Mutations in a minibinder against a bacterial DUF1436 domain-containing protein

Target sequence: MSQVNSDELNASISFNGSYFYFLRMIDHGLLIPDYLFGNIIIPGDAVISSVGISLRQVLKKNEDINPEENYIFDHKLNKENYEDNIKKLMGLCGYKNKKSLFKKMNKCLVKQVGNVIEIKPLNHIKLEAWDGDGISETDDVIIPVSASDEELGNAVIEAFSRCKGRQF

Starting binder sequence: MKKIKKVELSEEFAEKIKKFFKKMGIKNPDEEGVYKVFGFTFYIENGKVYVDLEPDTPSYGVELKEFLKKKKIK

The two are predicted to dock like this:
């Protein structure tokens, strides 16, 4: 019974040069974004420690706040929240269409398990899609949970330097 | 029918996906068939679960951990 309420925590980070978008991800085999309670947007020129702080904040457990989050199983609501967040990002970043928002956007997936944070760079394969194609496990950035916020922020930047993508 | 690039999920991951199906309100998540879920297509055939390697639509921020692992095979 030792594995009930696993310490595995998941997030995604998106970065297009203008803004970092941190998003808590909930693991049910599919990683489902928490658009309502687990998202943070910061300027792309924020100090490095702010990147680390933001990542830790979205990685926190949300069990005491929303332990049974029925809304994450509602595909229609997820789609609506996705589109609302795109509109919000476009407004904040000054983009007038999805292509401008997404064309230079990279994404990393983050997993915290035990005392380790793993940051996996992704490949930008479609305007709004990323995957692991062409990315090896040796490209993952591994850092201890005990690292400083600045060290974690630098690890995020390093992971983004390893992202791949096509021209859009 | 176009060719489908699909991969068999591990038994552990397949059980996670079936539990998710049940939480979505799918009553018979072990029944053979095609399941379109959050922009992904799953197939249940002969007691095994498969996933299409290429999503049909934008996934709306949803990711599939097993989908990411396919890169180490090739």

All structures and changes in binding described here were predicted by computation, and none was measured.

1. The binder mutation L64F left predicted binding about unchanged. The leucine, in a loop, had rested against the target's L30, and the phenylalanine did the same. The larger ring found no additional partner, and the starting design remained the running best.

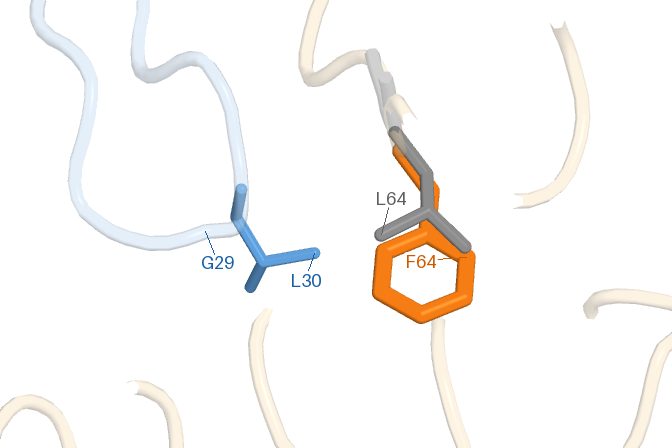
L64F beside the target's G29 and L30, with the old side chain in gray, the new one in orange and target residues in blue. Each close-up shows one of several predicted models, with close polar atoms joined by dashes; the text follows the consensus of the predictions, so the two can differ.

2. F20L, in the binder's first helix, was predicted to boost binding. The phenylalanine had touched the target's H28, L30, I32 and F73, and leucine kept all but I32. Meanwhile the binder's M24 reached the target's F73, and its F38 and F42 reached the target's L30. A smaller hydrophobic side chain may have let these neighbours settle onto the same nonpolar patch. This design became the running best.

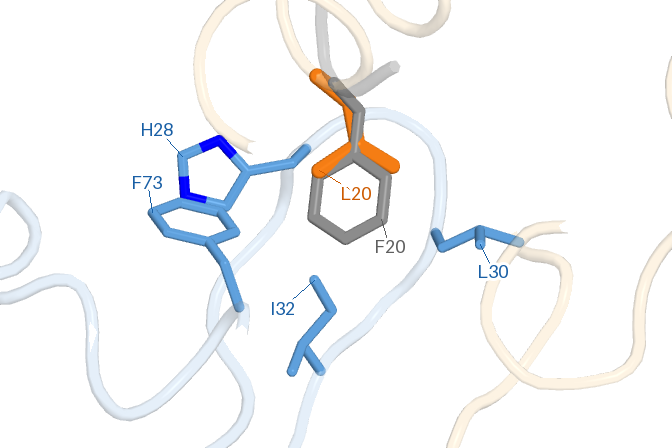
F20L with the target's H28, L30, I32 and F73.

3. The design combining F13S and F38P scored level with the running best and was not kept. In the first helix, serine gave up the phenylalanine's contact with the target's G29. Loop residue F38 had lain against the target's L30, I32, F73, H75 and N78, whereas proline met only H75. The contacts do not explain why so much packing could be lost without apparent cost.

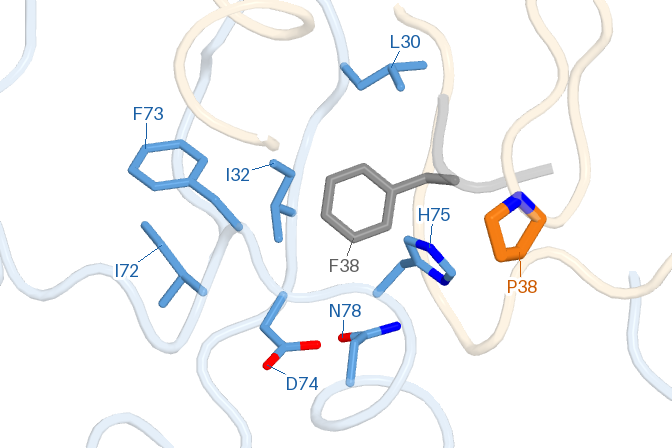
F38P with the target's L30, I32, F73, H75 and N78.

4. F13Q and K65R together ranked better and were carried forward. Glutamine still lay against the target's G29, and its amide added a hydrogen bond to that residue's backbone. In the second helix, arginine retained the lysine's salt bridges to the target's E8 and D27 and its packing on L31. It also hydrogen-bonded to the target's N10, although it came near the like-charged K111. The binder's F67 gained a backbone hydrogen bond with the target's G132. The added polar bonds plausibly helped, but neither mutation could be credited alone.

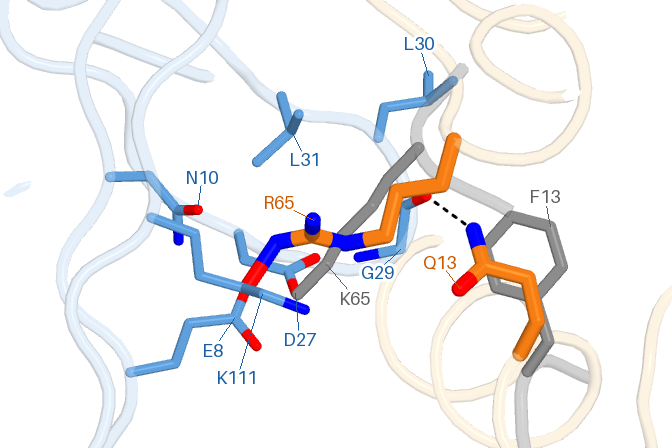
K65R and F13Q with the target's E8, N10, D27, G29, L31 and K111.

5. The predicted effect of M24F was strongly negative. Both side chains at this first-helix position touched the target's F73, but the mutant lost the bond from the binder's Q13 to the target's G29 and the salt bridge from the binder's R65 to the target's E8. A rigid ring replacing flexible methionine may have disturbed the seating of the binder.

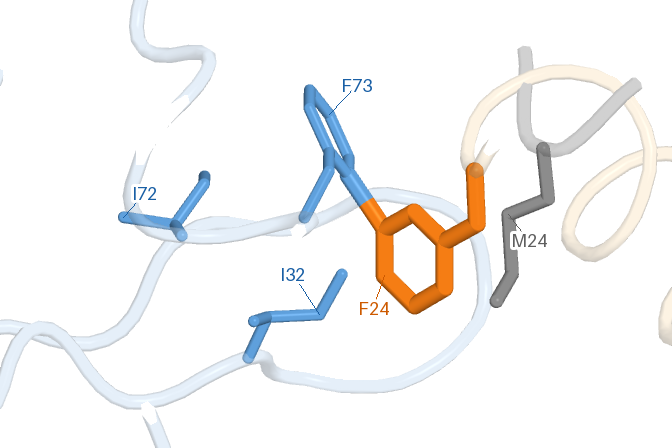
M24F with the target's I32, I72 and F73.

6. With L20M and F38D, the design scored far below the running best. No reliable binding arrangement emerged, so new contacts could not be assigned. Both original residues had packed against the target's L30 and F73. Since proline had been tolerated at binder position 38, a negative charge beside this nonpolar patch was a likelier culprit than loss of the ring, though methionine may also have contributed.

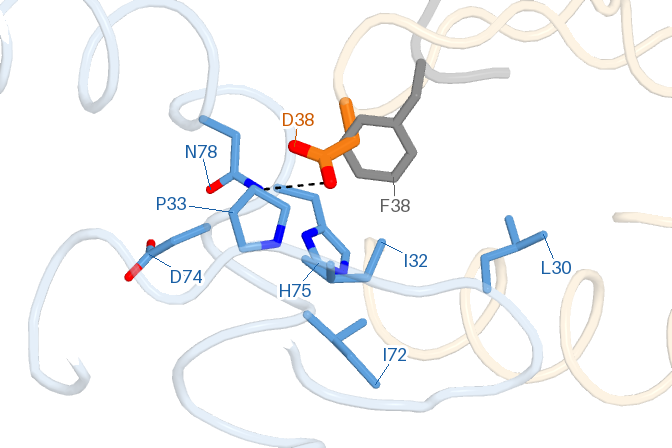
F38D with the target's L30, I32, H75 and N78.

7. L20Q was predicted to diminish binding greatly. Leucine had contacted the target's H28, L30 and F73, but glutamine reached only F73. Also lost were the salt bridge from the binder's E54 to the target's K126 and the backbone bond to the target's G132. A polar amide probably suited this hydrophobic site poorly, despite being similar to leucine in size.

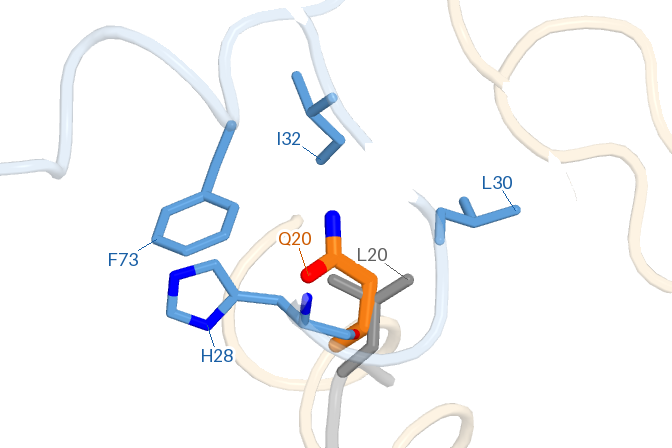
L20Q with the target's H28, L30, I32 and F73.

8. The pair V62L and L68M ranked worse. In the loop, leucine added the target's I32 to the valine's contacts with L30 and P33. In the second helix, methionine kept the target's L109 and L122, gained D131, and exchanged packing on K120 for a backbone hydrogen bond. However, the binder's F38 left the target's I32, and the binder's Y60 and F67 lost their bonds to the target's N78 and G132. The local gains may have come at the expense of neighbouring residues.

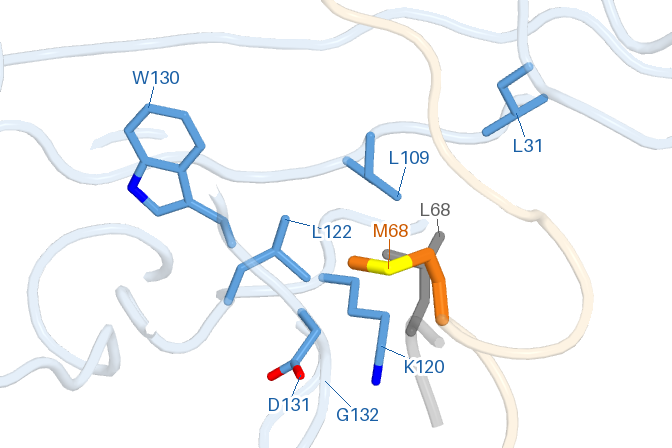
L68M with the target's L109, K120, L122 and D131.

9. F40W with V62F had a large negative predicted effect. Tryptophan, in the third strand, merely preserved the contact with the target's L30. Phenylalanine at binder position 62 kept the target's P33 but left L30 for I32 and N78. The binder's F38 also lost the target's L30, and hydrogen bonds to the target's N78 and N10 disappeared. Crowding around L30 was a reasonable explanation, though either enlargement could have caused it.

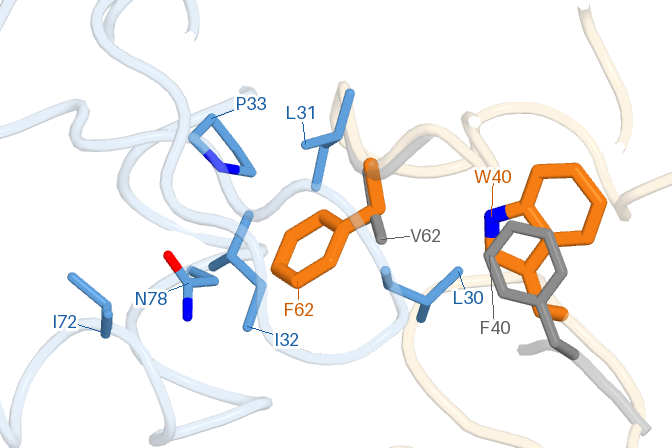
V62F and F40W with the target's L30, I32, P33 and N78.

10. Q13M and Y60V were together predicted to diminish binding. Methionine touched the target's G29 but lacked the amide that had bonded to its backbone. In the loop, valine kept the tyrosine's backbone bond to the target's Y35 and its packing on K79 and Y82, but lost H75 and the bond to N78. Each mutation removed a hydrogen bond, and their effects could not be separated.

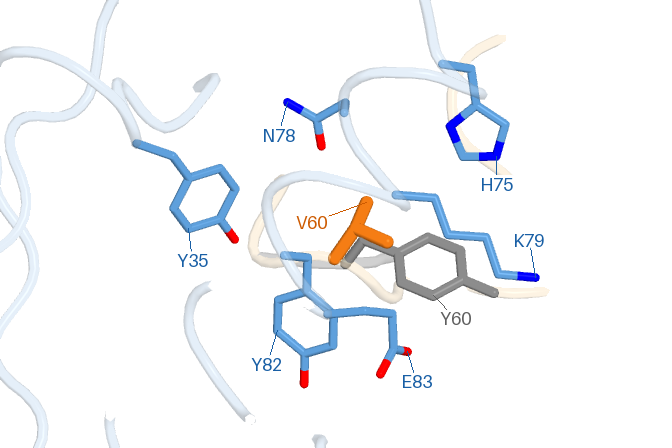
Y60V with the target's Y35, H75, N78, K79 and Y82.

11. The design carrying E63Q and R65K ranked far worse. Neutral glutamine lost the loop glutamate's salt bridge to the target's K107, its packing on L109 and its backbone bond with L31. Lysine paired with the target's D131 and D133 instead of E8 and D27, and the binder shifted on the target. Because lysine had reached E8 and D27 in the starting design, suspicion fell mainly on E63Q, although it was not tested alone.

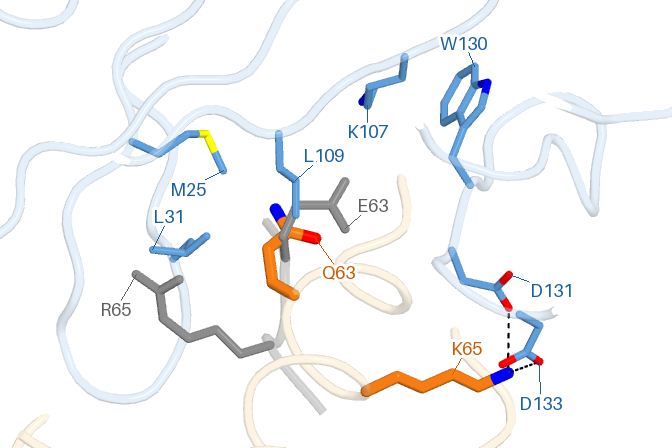
E63Q and R65K with the target's M25, L31, K107, L109, D131 and D133.

12. K69E made no appreciable difference to predicted binding and was not retained. Either side chain at this second-helix position only grazed the target's G132, which probably explained why reversing the charge mattered so little. The salt bridge from the binder's E54 to the target's K126 vanished without evident penalty.

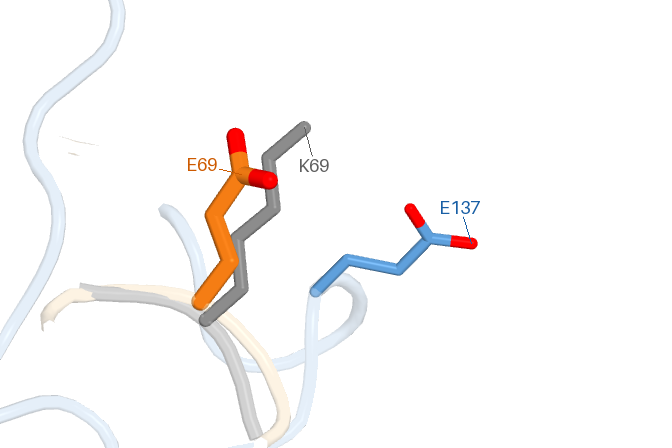
K69E with the target's E137.

13. K16E combined with E63I scored far below the running best. In the first helix, glutamate lost the lysine's salt bridge to the target's D27, whose charge it now shared. Isoleucine packed against the target's M25, L30 and L31, but lost the salt bridge to K107 and the backbone bond with L31. The binder again shifted, suggesting that these charge pairs helped hold it in register, though their separate roles were unresolved.

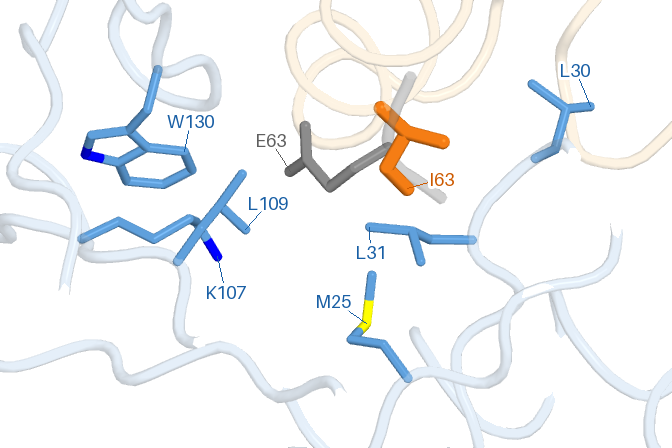
E63I with the target's M25, L30, L31, K107 and L109.

14. For K23H with L64Y, the predicted effect was negative. In the first helix, histidine kept the lysine's contact with the target's F73 but not H28. Tyrosine touched the target's G29 as well as L30, while the binder's Q13 lost its bond to G29 and the backbone bond to the target's G132 also broke. As phenylalanine had been tolerated at binder position 64, the added hydroxyl or the histidine may have been responsible.

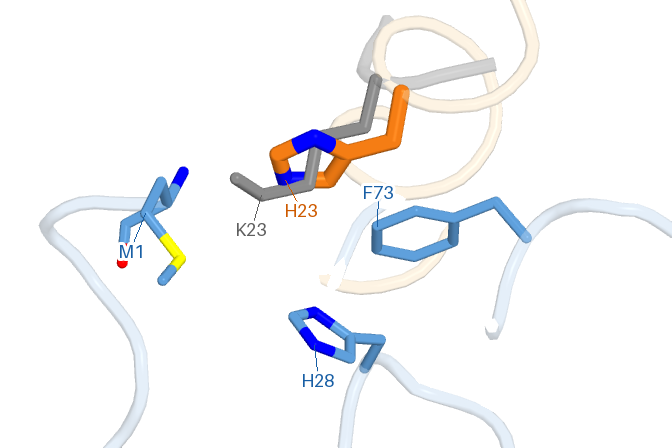
K23H with the target's H28 and F73.

15. F42M and F67K together ranked on a par with the running best and were set aside. Methionine, in the third strand, preserved packing on the target's L30, although the binder's L20 lost that contact. In the second helix, lysine only brushed the target's I125, W130, D131 and G132, without the earlier backbone bond to G132. Both mutations may have been neutral, or their effects may have cancelled.

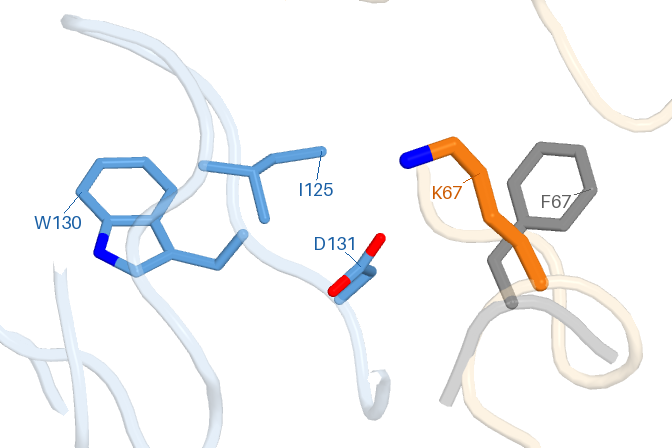
F67K with the target's I125, W130 and D131.

16. K23I with F67K scored above the running best and replaced it. Isoleucine kept the contact with the target's F73 and gave up H28. This time the lysine at binder position 67 retained the backbone bond with the target's G132 and packed against D131, while the binder's Y60 lost its bond to the target's N78. A positive side chain near the acidic D131 could have been favorable, although no salt bridge appeared.

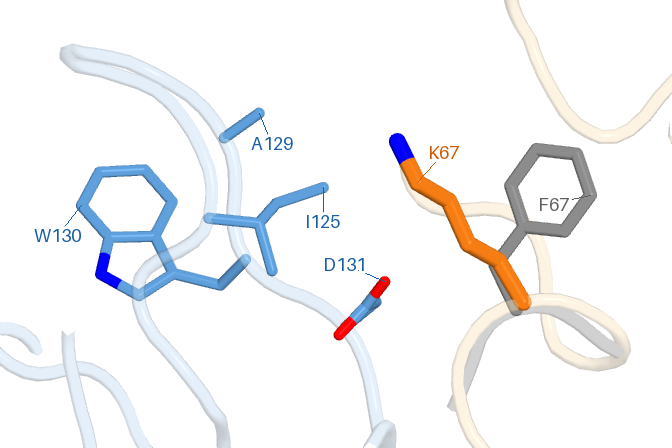
F67K with the target's I125, W130 and D131.

17. The reversion I23K left predicted binding essentially the same, so isoleucine stayed. Lysine touched the target's F73, as isoleucine had, and regained H28. This indifference suggested that the preceding gain owed more to F67K, whose benefit may have been masked by F42M in design 15.

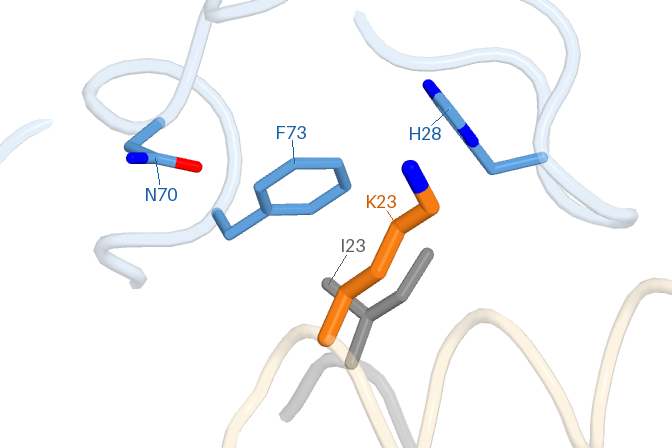
I23K with the target's H28, N70 and F73.

The best design overall was design 16, carrying F13Q, F20L, K23I, K65R and F67K. It ranked far better in predicted binding than the starting design, and its interface was modelled with confidence.

Final binder sequence: MKKIKKVELSEEQAEKIKKLFKIMGIKNPDEEGVYKVFGFTFYIENGKVYVDLEPDTPSYGVELREKLKKKKIK

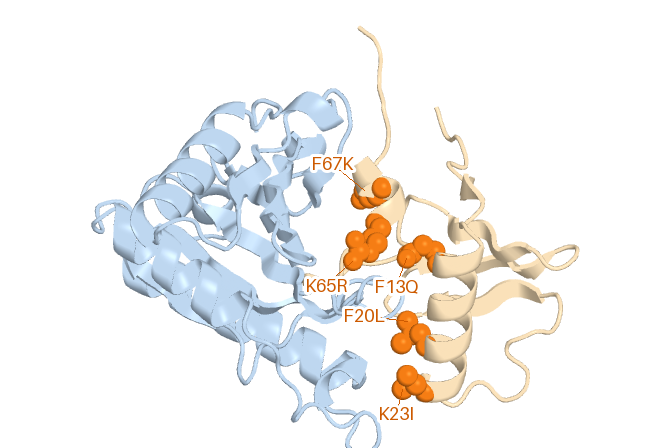
The final complex, with the target in pale blue, the binder in pale orange and the side chains that differ from the start as orange spheres.

The predictions favored a closely fitted hydrophobic cluster over the target's L30, I32 and F73. Among binder residues, this meant leucine at 20, methionine at 24, phenylalanine at 40 and valine at 62. Phenylalanine at 38 made broad contact, though proline was tolerated, and positions 23, 64 and 69 each accepted an alternative.

Around this cluster, the favored designs matched the target's polar groups. The binder's Q13 bonded to the backbone of the target's G29, and its K16 and R65 paired with the target's D27, with R65 also reaching E8 and N10. The binder's E63 met the target's K107 and the backbone of L31. At the margins, the binder's Y60 lay against the target's K79 and Y82, its K67 against D131, and its L68 against L109 and L122.

The predictions disfavored a polar residue at binder position 20 and an aromatic ring at 24. With less certainty, since the mutations came in pairs, they also argued against an acid at 16 or 38, extra bulk at 40 or 62, a small residue at 60, and loss of the negative charge at 63.